# Mutating a minibinder against cellular retinoic acid binding protein 2

A methionine on a helix of the target, cellular retinoic acid binding protein 2, gathers nonpolar side chains from distant parts of a 65-residue minibinder. The site extends from there to nearby loops and strands. All structures and changes in binding described here come from computation, not experiment.

Target sequence: MNPGWSGESFLLELSSNINCLRLVPGVNVMLRKIAVAAASKPAVEIKQDGESFYIKTSTTVRTTEINFKIGEEFEEQTVDGRPCKSLARWESDNKMVCDQRLLKGEGPKTGWTREMTNDGELILTMMADNVVCTRIYVRE

Starting binder: EPDVDLPVDFTPEEAEYLAKRFKENPELYRRSFIALKMMGVDAFKSEKQFRRFMERKLKKYFEQQ

Backbone model:
Amino acid sequence: MNPGWSGESFLLELSSNINCLRLVPGVNVMLRKIAVAAASKPAVEIKQDGESFYIKTSTTVRTTEINFKIGEEFEEQTVDGRPCKSLARWESDNKMVCDQRLLKGEGPKTGWTREMTNDGELILTMMADNVVCTRIYVRE
Amino acid sequence: EPDVDLPVDFTPEEAEYLAKRFKENPELYRRSFIALKMMGVDAFKSEKQFRRFMERKLKKYFEQQ
Repeated sequence: MNPGWSGESFLLELSSNINCLRLVPGVNVMLRKIAVAAASKPAVEIKQDGESFYIKTSTTVRTTEINFKIGEEFEEQTVDGRPCKSLARWESDNKMVCDQRLLKGEGPKTGWTREMTNDGELILTMMADNVVCTRIYVRE
Repeated sequence: EPDVDLPVDFTPEEAEYLAKRFKENPELYRRSFIALKMMGVDAFKSEKQFRRFMERKLKKYFEQQ
């Protein structure tokens, strides 16, 4: 049985972060040292009401919140912090795909997917041009 | 926008290599910033802030190149 998307606390599983280091060869040591020094561990809260979603991502230094309805454009920021229009659509019963376009200027092509597994895990995939990173969040 | 101060130490060999890499390919600043954000590192609010951080850490080695 699919437990739905709502959850008060999904915690990032650290093993999923290492894949991003492979996409910037030659500087991986720098990225690892910075990540260790920053000690950041995001947590996620989701509230679902039909096709409407609230998603809050928190660290010790920052909180972001998005509110959207499947099929309706909403504003957020790309992974590199630029304002964009986002449009989420269902790819399957438990997976949504979000296409993004910049409000102004040029930058990498971005987007994301979010999938809720039958075990209640949240899989976030983020794309920026040919860079793809996956995060897996587990319920607390 | 205030500068970020993290306790990151590079060996002389690492710092010399990094300075060369960033000088030869400035796009690595953007790619590295994106990678950090995708890893969940939120210490840098912009690519510019990250670039300034690296320039401070590597200042001696940029001046040698």

Mutations are always in the binder. Each mutant is built on, and compared with, the best design so far, and only improvements are carried forward.

1. True or false: the T11M/L28Y mutant would outperform the starting design. False; they are predicted to roughly tie. Binder loop residue 11 only grazes target Lys33 as either threonine or methionine. In helix 2, binder Tyr28 brushes target Val24 much as leucine did. Both positions seem too peripheral to matter much.

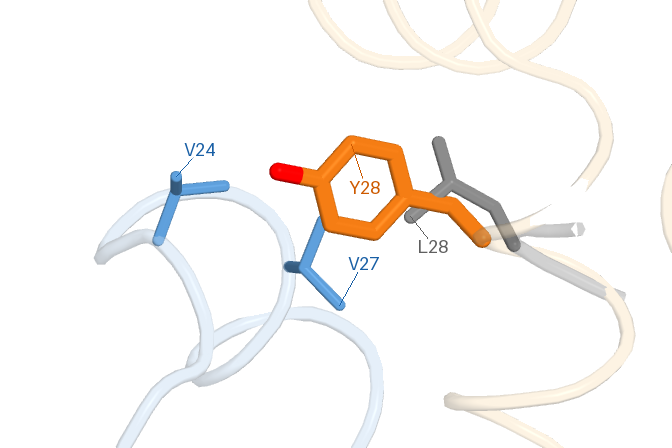
L28Y beside target Val24 and Val27, with the old side chain gray, the new one orange and target residues blue. These views use one predicted model apiece and draw its polar contacts as dashes; only those that persist from model to model count as bonds in the text.

2. Would the I34H/V41L mutant be preferred for engaging the target? No, the starting design is predicted to bind better. There, binder Ile34 in helix 2 rests against target Asp80, and binder Val41, in the following loop, against target Ala35. The mutant cannot be placed reliably on the target, so its contacts offer no explanation.

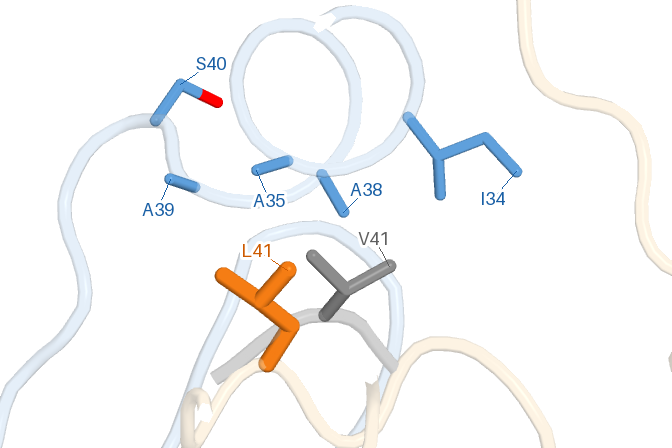
V41L near target Ile34, Ala35, Ala38 and Ala39.

3. In which direction do M39L and M54L shift affinity? Neither; predicted affinity is about the same. Binder Met39 in helix 2 lies against target Cys20 and Leu21, whereas leucine only skims target Cys20 and Leu31. In helix 3, binder Leu54 still meets target Met30. A new contact between binder Leu28 and target Val24 may offset the looser fit.

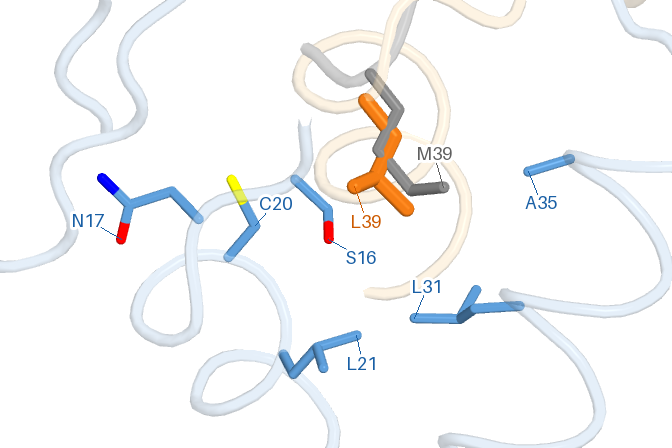
M39L among target Cys20, Leu21 and Leu31.

4. What do K37R and F53W do to affinity? They are predicted to raise it, and both are kept. Like the lysine, binder Arg37 in helix 2 sits near positive target Arg62 and hydrogen-bonds through its backbone to target Arg135, but it also reaches target Val79. In helix 3, binder Trp53 keeps the contact with target Ile34 using a larger ring. Either mutation could supply the gain.

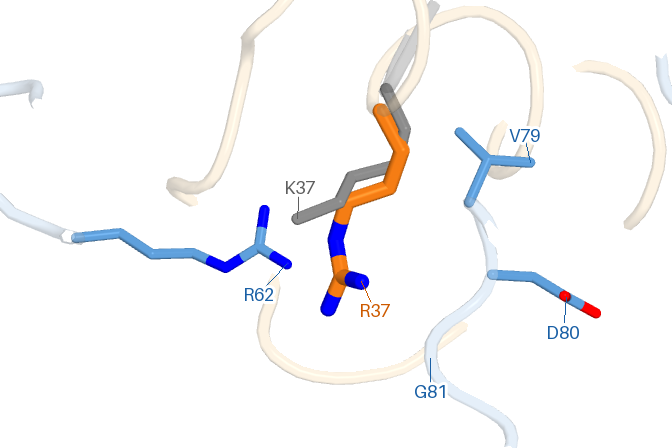
K37R near target Arg62, Val79 and Asp80.

5. What are R37Y and M54Y likely to do to binding? They are expected to diminish it. Binder Tyr37 removes the like charge beside target Arg62 and adds packing there and on target Met126, while binder Tyr54 stays on target Met30. However, binder Asp42 loses its salt bridge to target Arg62, and binder Met38 leaves target Val79, which may outweigh those gains.

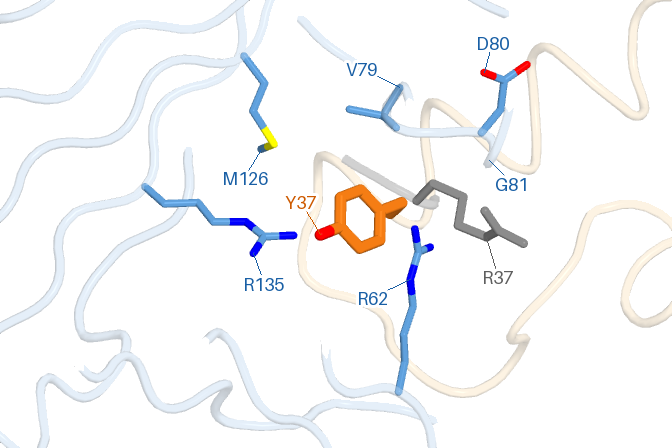
R37Y with target Arg62, Val79, Met126 and Arg135.

6. If the budget covers only mutants that improve binding, does D9K/D42E qualify? It does; predicted binding goes up, and both loop mutations stay. Binder residue 9 bonds to target Lys33 through its backbone either way. The longer binder Glu42 trades the salt bridge with target Arg62 for a hydrogen bond to target Thr59 and packing on target Thr59 and Val61. Binder Gly40 also pairs backbones with target Ser40, suggesting a better-seated loop.

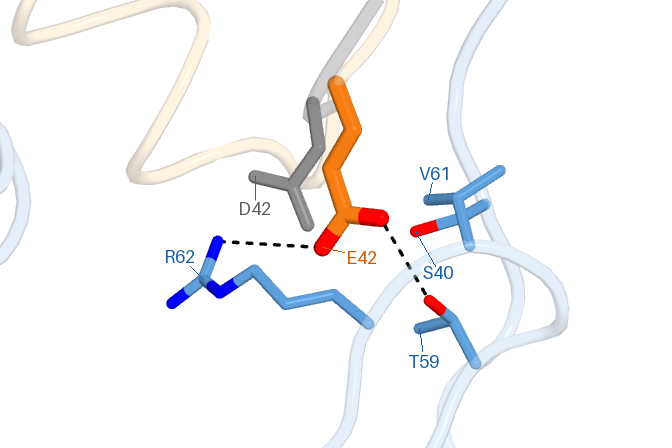
D42E near target Ser40, Thr59, Val61 and Arg62.

7. True or false: Y17F/F44D would outperform the best design so far. False; it is predicted to bind far worse. In helix 1, binder Phe17 lacks the hydroxyl that bonded to the backbone of target Gly26. Binder loop residue 44, formerly grazing target Ile34, now brings a charge near target Val61. It may repel binder Glu42, which loses its bond to target Thr59.

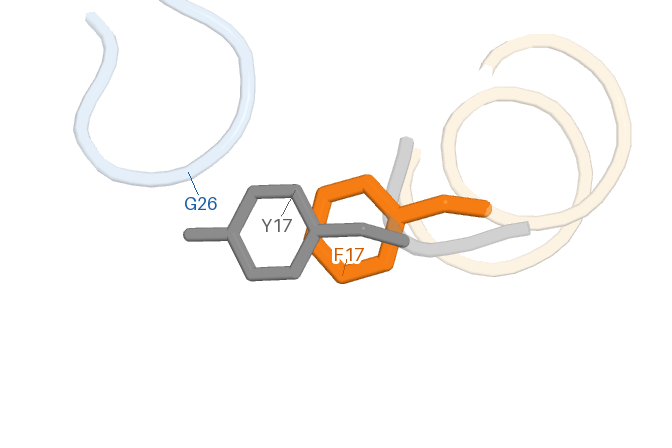
Y17F beside target Gly26.

8. Would L36W/W53M be preferred over the best design so far? No, its modelled binding is weaker. Binder Trp36 in helix 2 adds target Met30 to the leucine's contacts with target Leu31 and Ile34, but binder Met53 hardly reaches that isoleucine. Binder Gly40 also loses its backbone pairing with target Ser40, so the added bulk may displace the loop.

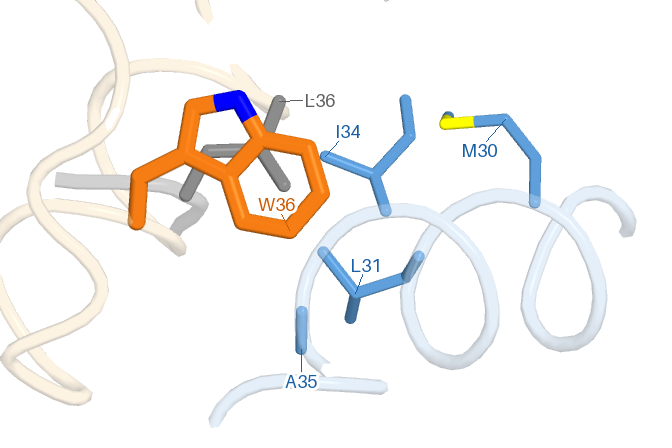
L36W against target Met30, Leu31 and Ile34.

9. Which way do L6I and A35I move affinity? Upward, by prediction, and both are retained. Binder Ala35 in helix 2 scarcely met the target, while isoleucine settles against target Cys20 and Leu31, plausibly filling a hydrophobic gap. Binder loop residue 6 keeps target Ala38 but gives up target Ala37. Binder Arg37 also gains a hydrogen bond to the backbone of target Val79.

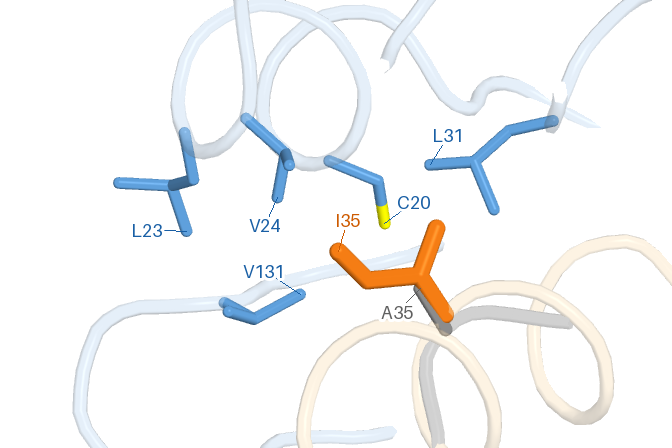
A35I among target Cys20, Leu23, Val24 and Leu31.

10. What do V8D and V41W do to affinity? They lower computed affinity sharply. Binder loop residue Val8 lay against target Lys33 and Ile34, while aspartate holds no lasting contact. Binder Trp41 keeps target Ile34 and Ala38 but loses the valine's contacts with target Ala35 and Ala39. This surface seems to suit compact nonpolar side chains.

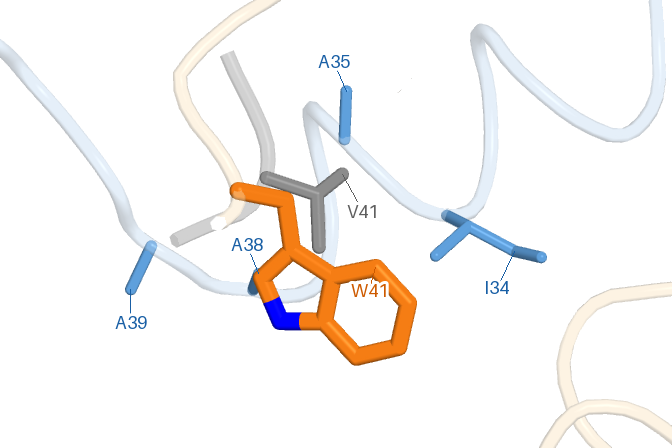
V41W beside target Ile34, Ala35, Ala38 and Ala39.

11. What are A43V and Q64E likely to do to binding? Next to nothing is predicted. Binder loop residue 43 goes from no stable contact to brushing target Ala38 and Val61, and binder residue 64 in helix 3 stays off the interface.

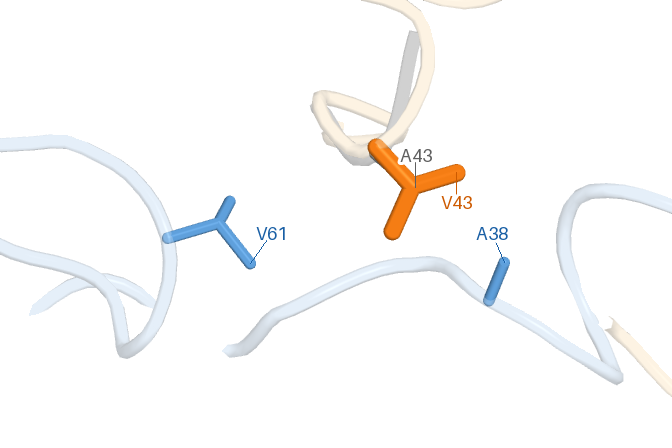
A43V near target Ala38 and Val61.

12. With room only for better binders, does R30L/F33G make the cut? It does not; predicted binding goes down. In helix 2, binder Arg30 formed a salt bridge with target Asp80, and binder Phe33 leaned on the same residue. Neither replacement keeps a steady contact, and glycine may also loosen the helix.

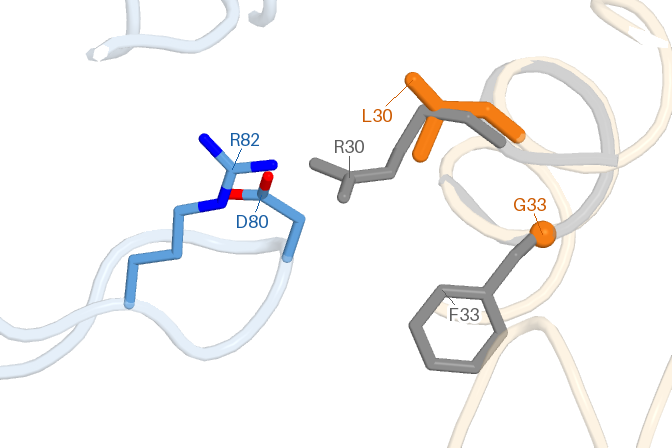
R30L and F33G near target Asp80 and Arg82.

13. True or false: I35A/M38Q would beat the best design so far. False; predicted binding is far weaker. Binder Ala35 surrenders the packing on target Cys20 and Leu31. Binder Met38 in helix 2 nestled among target Val79, Met126, Met127, Ala128, Val131 and Cys133. Glutamine keeps only the cysteine and loses the backbone bond to target Arg135, probably because a polar amide suits this greasy pocket poorly.

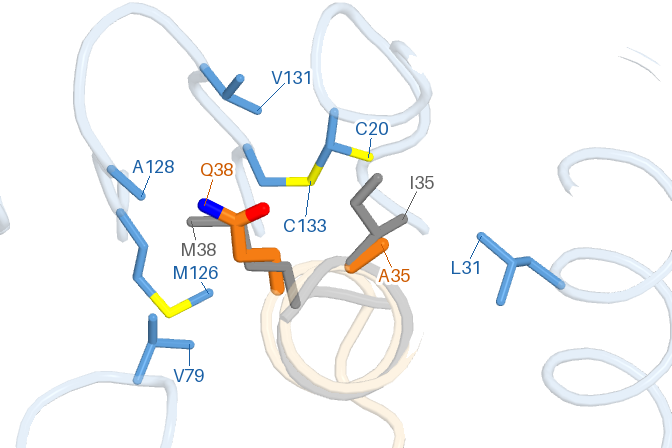
M38Q and I35A with target Cys20, Leu31, Val79, Met126 and Cys133.

14. Would E27K/S32A/A43V be preferred for engaging the target? Yes, it is predicted to bind better, and all three are kept. In helix 2, binder residue 27 still makes no steady contact, and binder Ala32 skims target Met30 and Leu31 as serine did. Binder Val43 now grazes target Ala38, but brought no gain in mutant 11. These contacts explain little. Alanine may steady the helix, where binder Ile34 newly reaches target Ala128 and binder Ile35 reaches target Leu23.

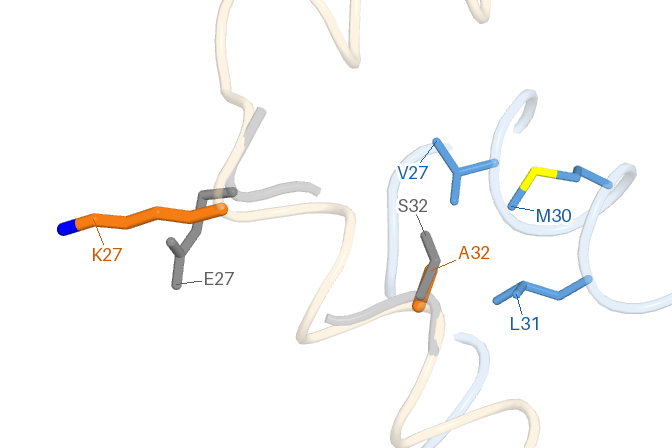
S32A and E27K with target Val27, Met30 and Leu31.

15. In which direction do L18Y and R30H shift affinity? Downward; affinity is expected to drop. Binder Tyr18 in helix 1 keeps the leucine's contacts with target Val27 and Met30 and adds a hydrogen bond to the latter's backbone. Binder His30, shorter than arginine and mostly neutral, forfeits the salt bridge to target Asp80. That loss, shared with mutant 12, is the likelier cause.

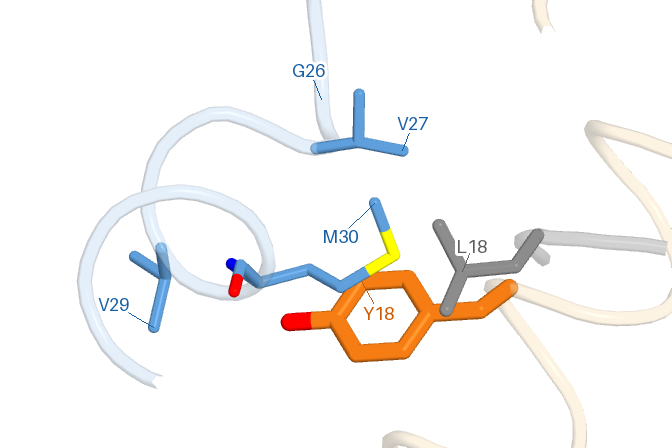
L18Y beside target Val27 and Met30.

16. What do F22G and F33Y do to affinity? They lower it in the prediction. Binder Phe22 in helix 1 covered target Val27 and Met30, and glycine has no side chain to do so. Binder Tyr33 rests on target Asp80 as phenylalanine did, so the missing ring probably matters more.

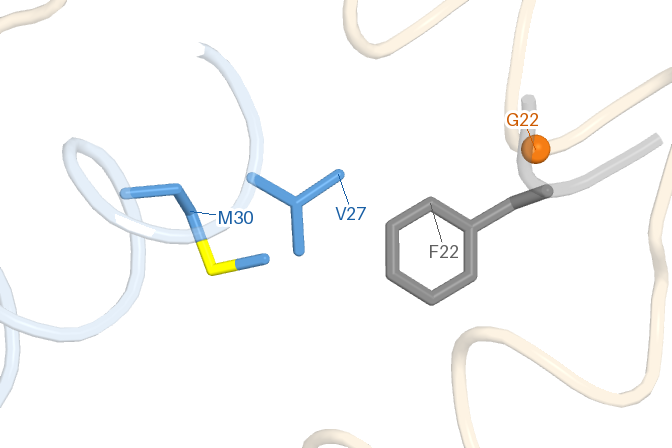
F22G beside target Val27 and Met30.

17. What are F33N, R37E and E42T likely to do to binding? They are predicted to diminish it greatly. Binder Glu37 gains a salt bridge to target Arg62 but loses the arginine's bond to the backbone of target Val79. Binder Thr42 still bonds to target Thr59 but lacks the salt bridge that glutamate by now makes with target Arg62. Binder Asn33 lets go of target Asp80. The new charge pair apparently cannot repay these losses.

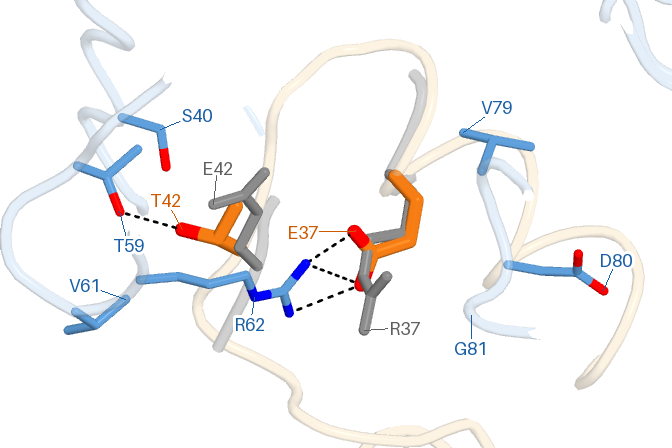
R37E and E42T with target Thr59, Arg62 and Val79.

18. On a budget limited to improvements, does M38I/G40L qualify? It does not; computed binding falls steeply. Branched binder Ile38 keeps target Val79, Val131 and Cys133 but misses target Cys20, Met126 and Met127, which methionine reached. Binder Leu40 retains the backbone pairing with target Ser40 and adds packing on target Pro42 and Arg135. An underfilled pocket, a loop strained without glycine, or both could be responsible.

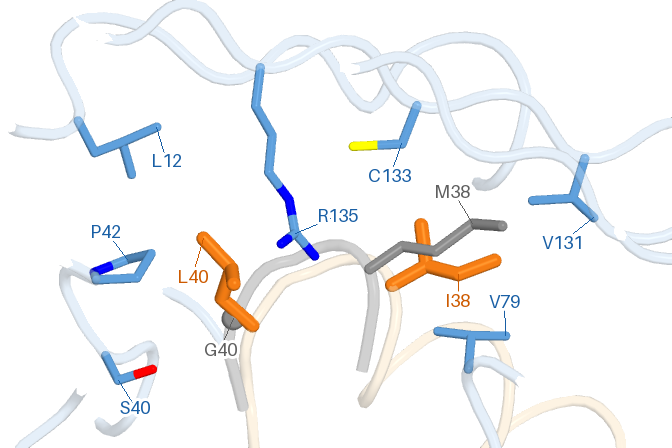
M38I and G40L with target Ser40, Pro42, Val79, Cys133 and Arg135.

The best design overall is mutant 14, which carries L6I, D9K, E27K, S32A, A35I, K37R, D42E, A43V and F53W and is predicted to bind far better than the start.

Final binder: EPDVDIPVKFTPEEAEYLAKRFKENPKLYRRAFIILRMMGVEVFKSEKQFRRWMERKLKKYFEQQ

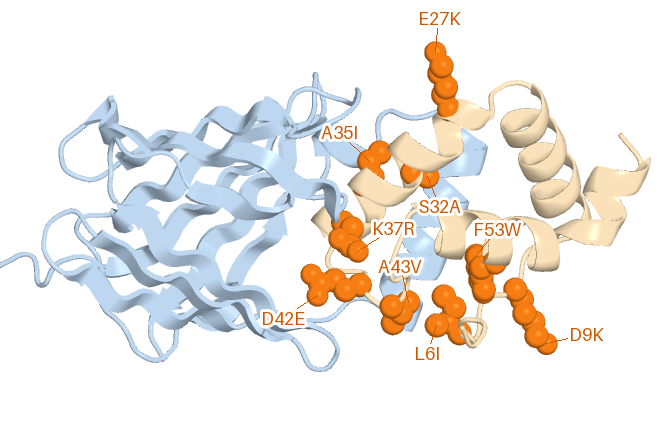
The final complex, with the target pale blue, the binder pale orange and side chains that differ from the start as orange spheres.

Because mutations came in groups, each position's role is an inference. The predictions favor an interface centered on binder helix 2 and the following loop. They prefer a long, flexible methionine at binder position 38 in the pocket around target Met126 and Cys133, and isoleucine at 35 against target Cys20 and Leu31. Target Val27, Met30 and Ile34 suit nonpolar cover, from compact binder Val8, Leu36 and Val41 and aromatic binder Phe22 and Trp53.

Among polar contacts, the predictions favor binder Arg30 paired with target Asp80, binder Arg37 reaching the backbone of target Val79, and binder Glu42 beside target Thr59 and Arg62, with binder Tyr17 and Gly40 left in place. They disfavor mutants with polar or branched residues at binder position 38, extra bulk at 36, 40 or 41, acids at 8, 37 or 44, or glycine in place of a contacting aromatic ring.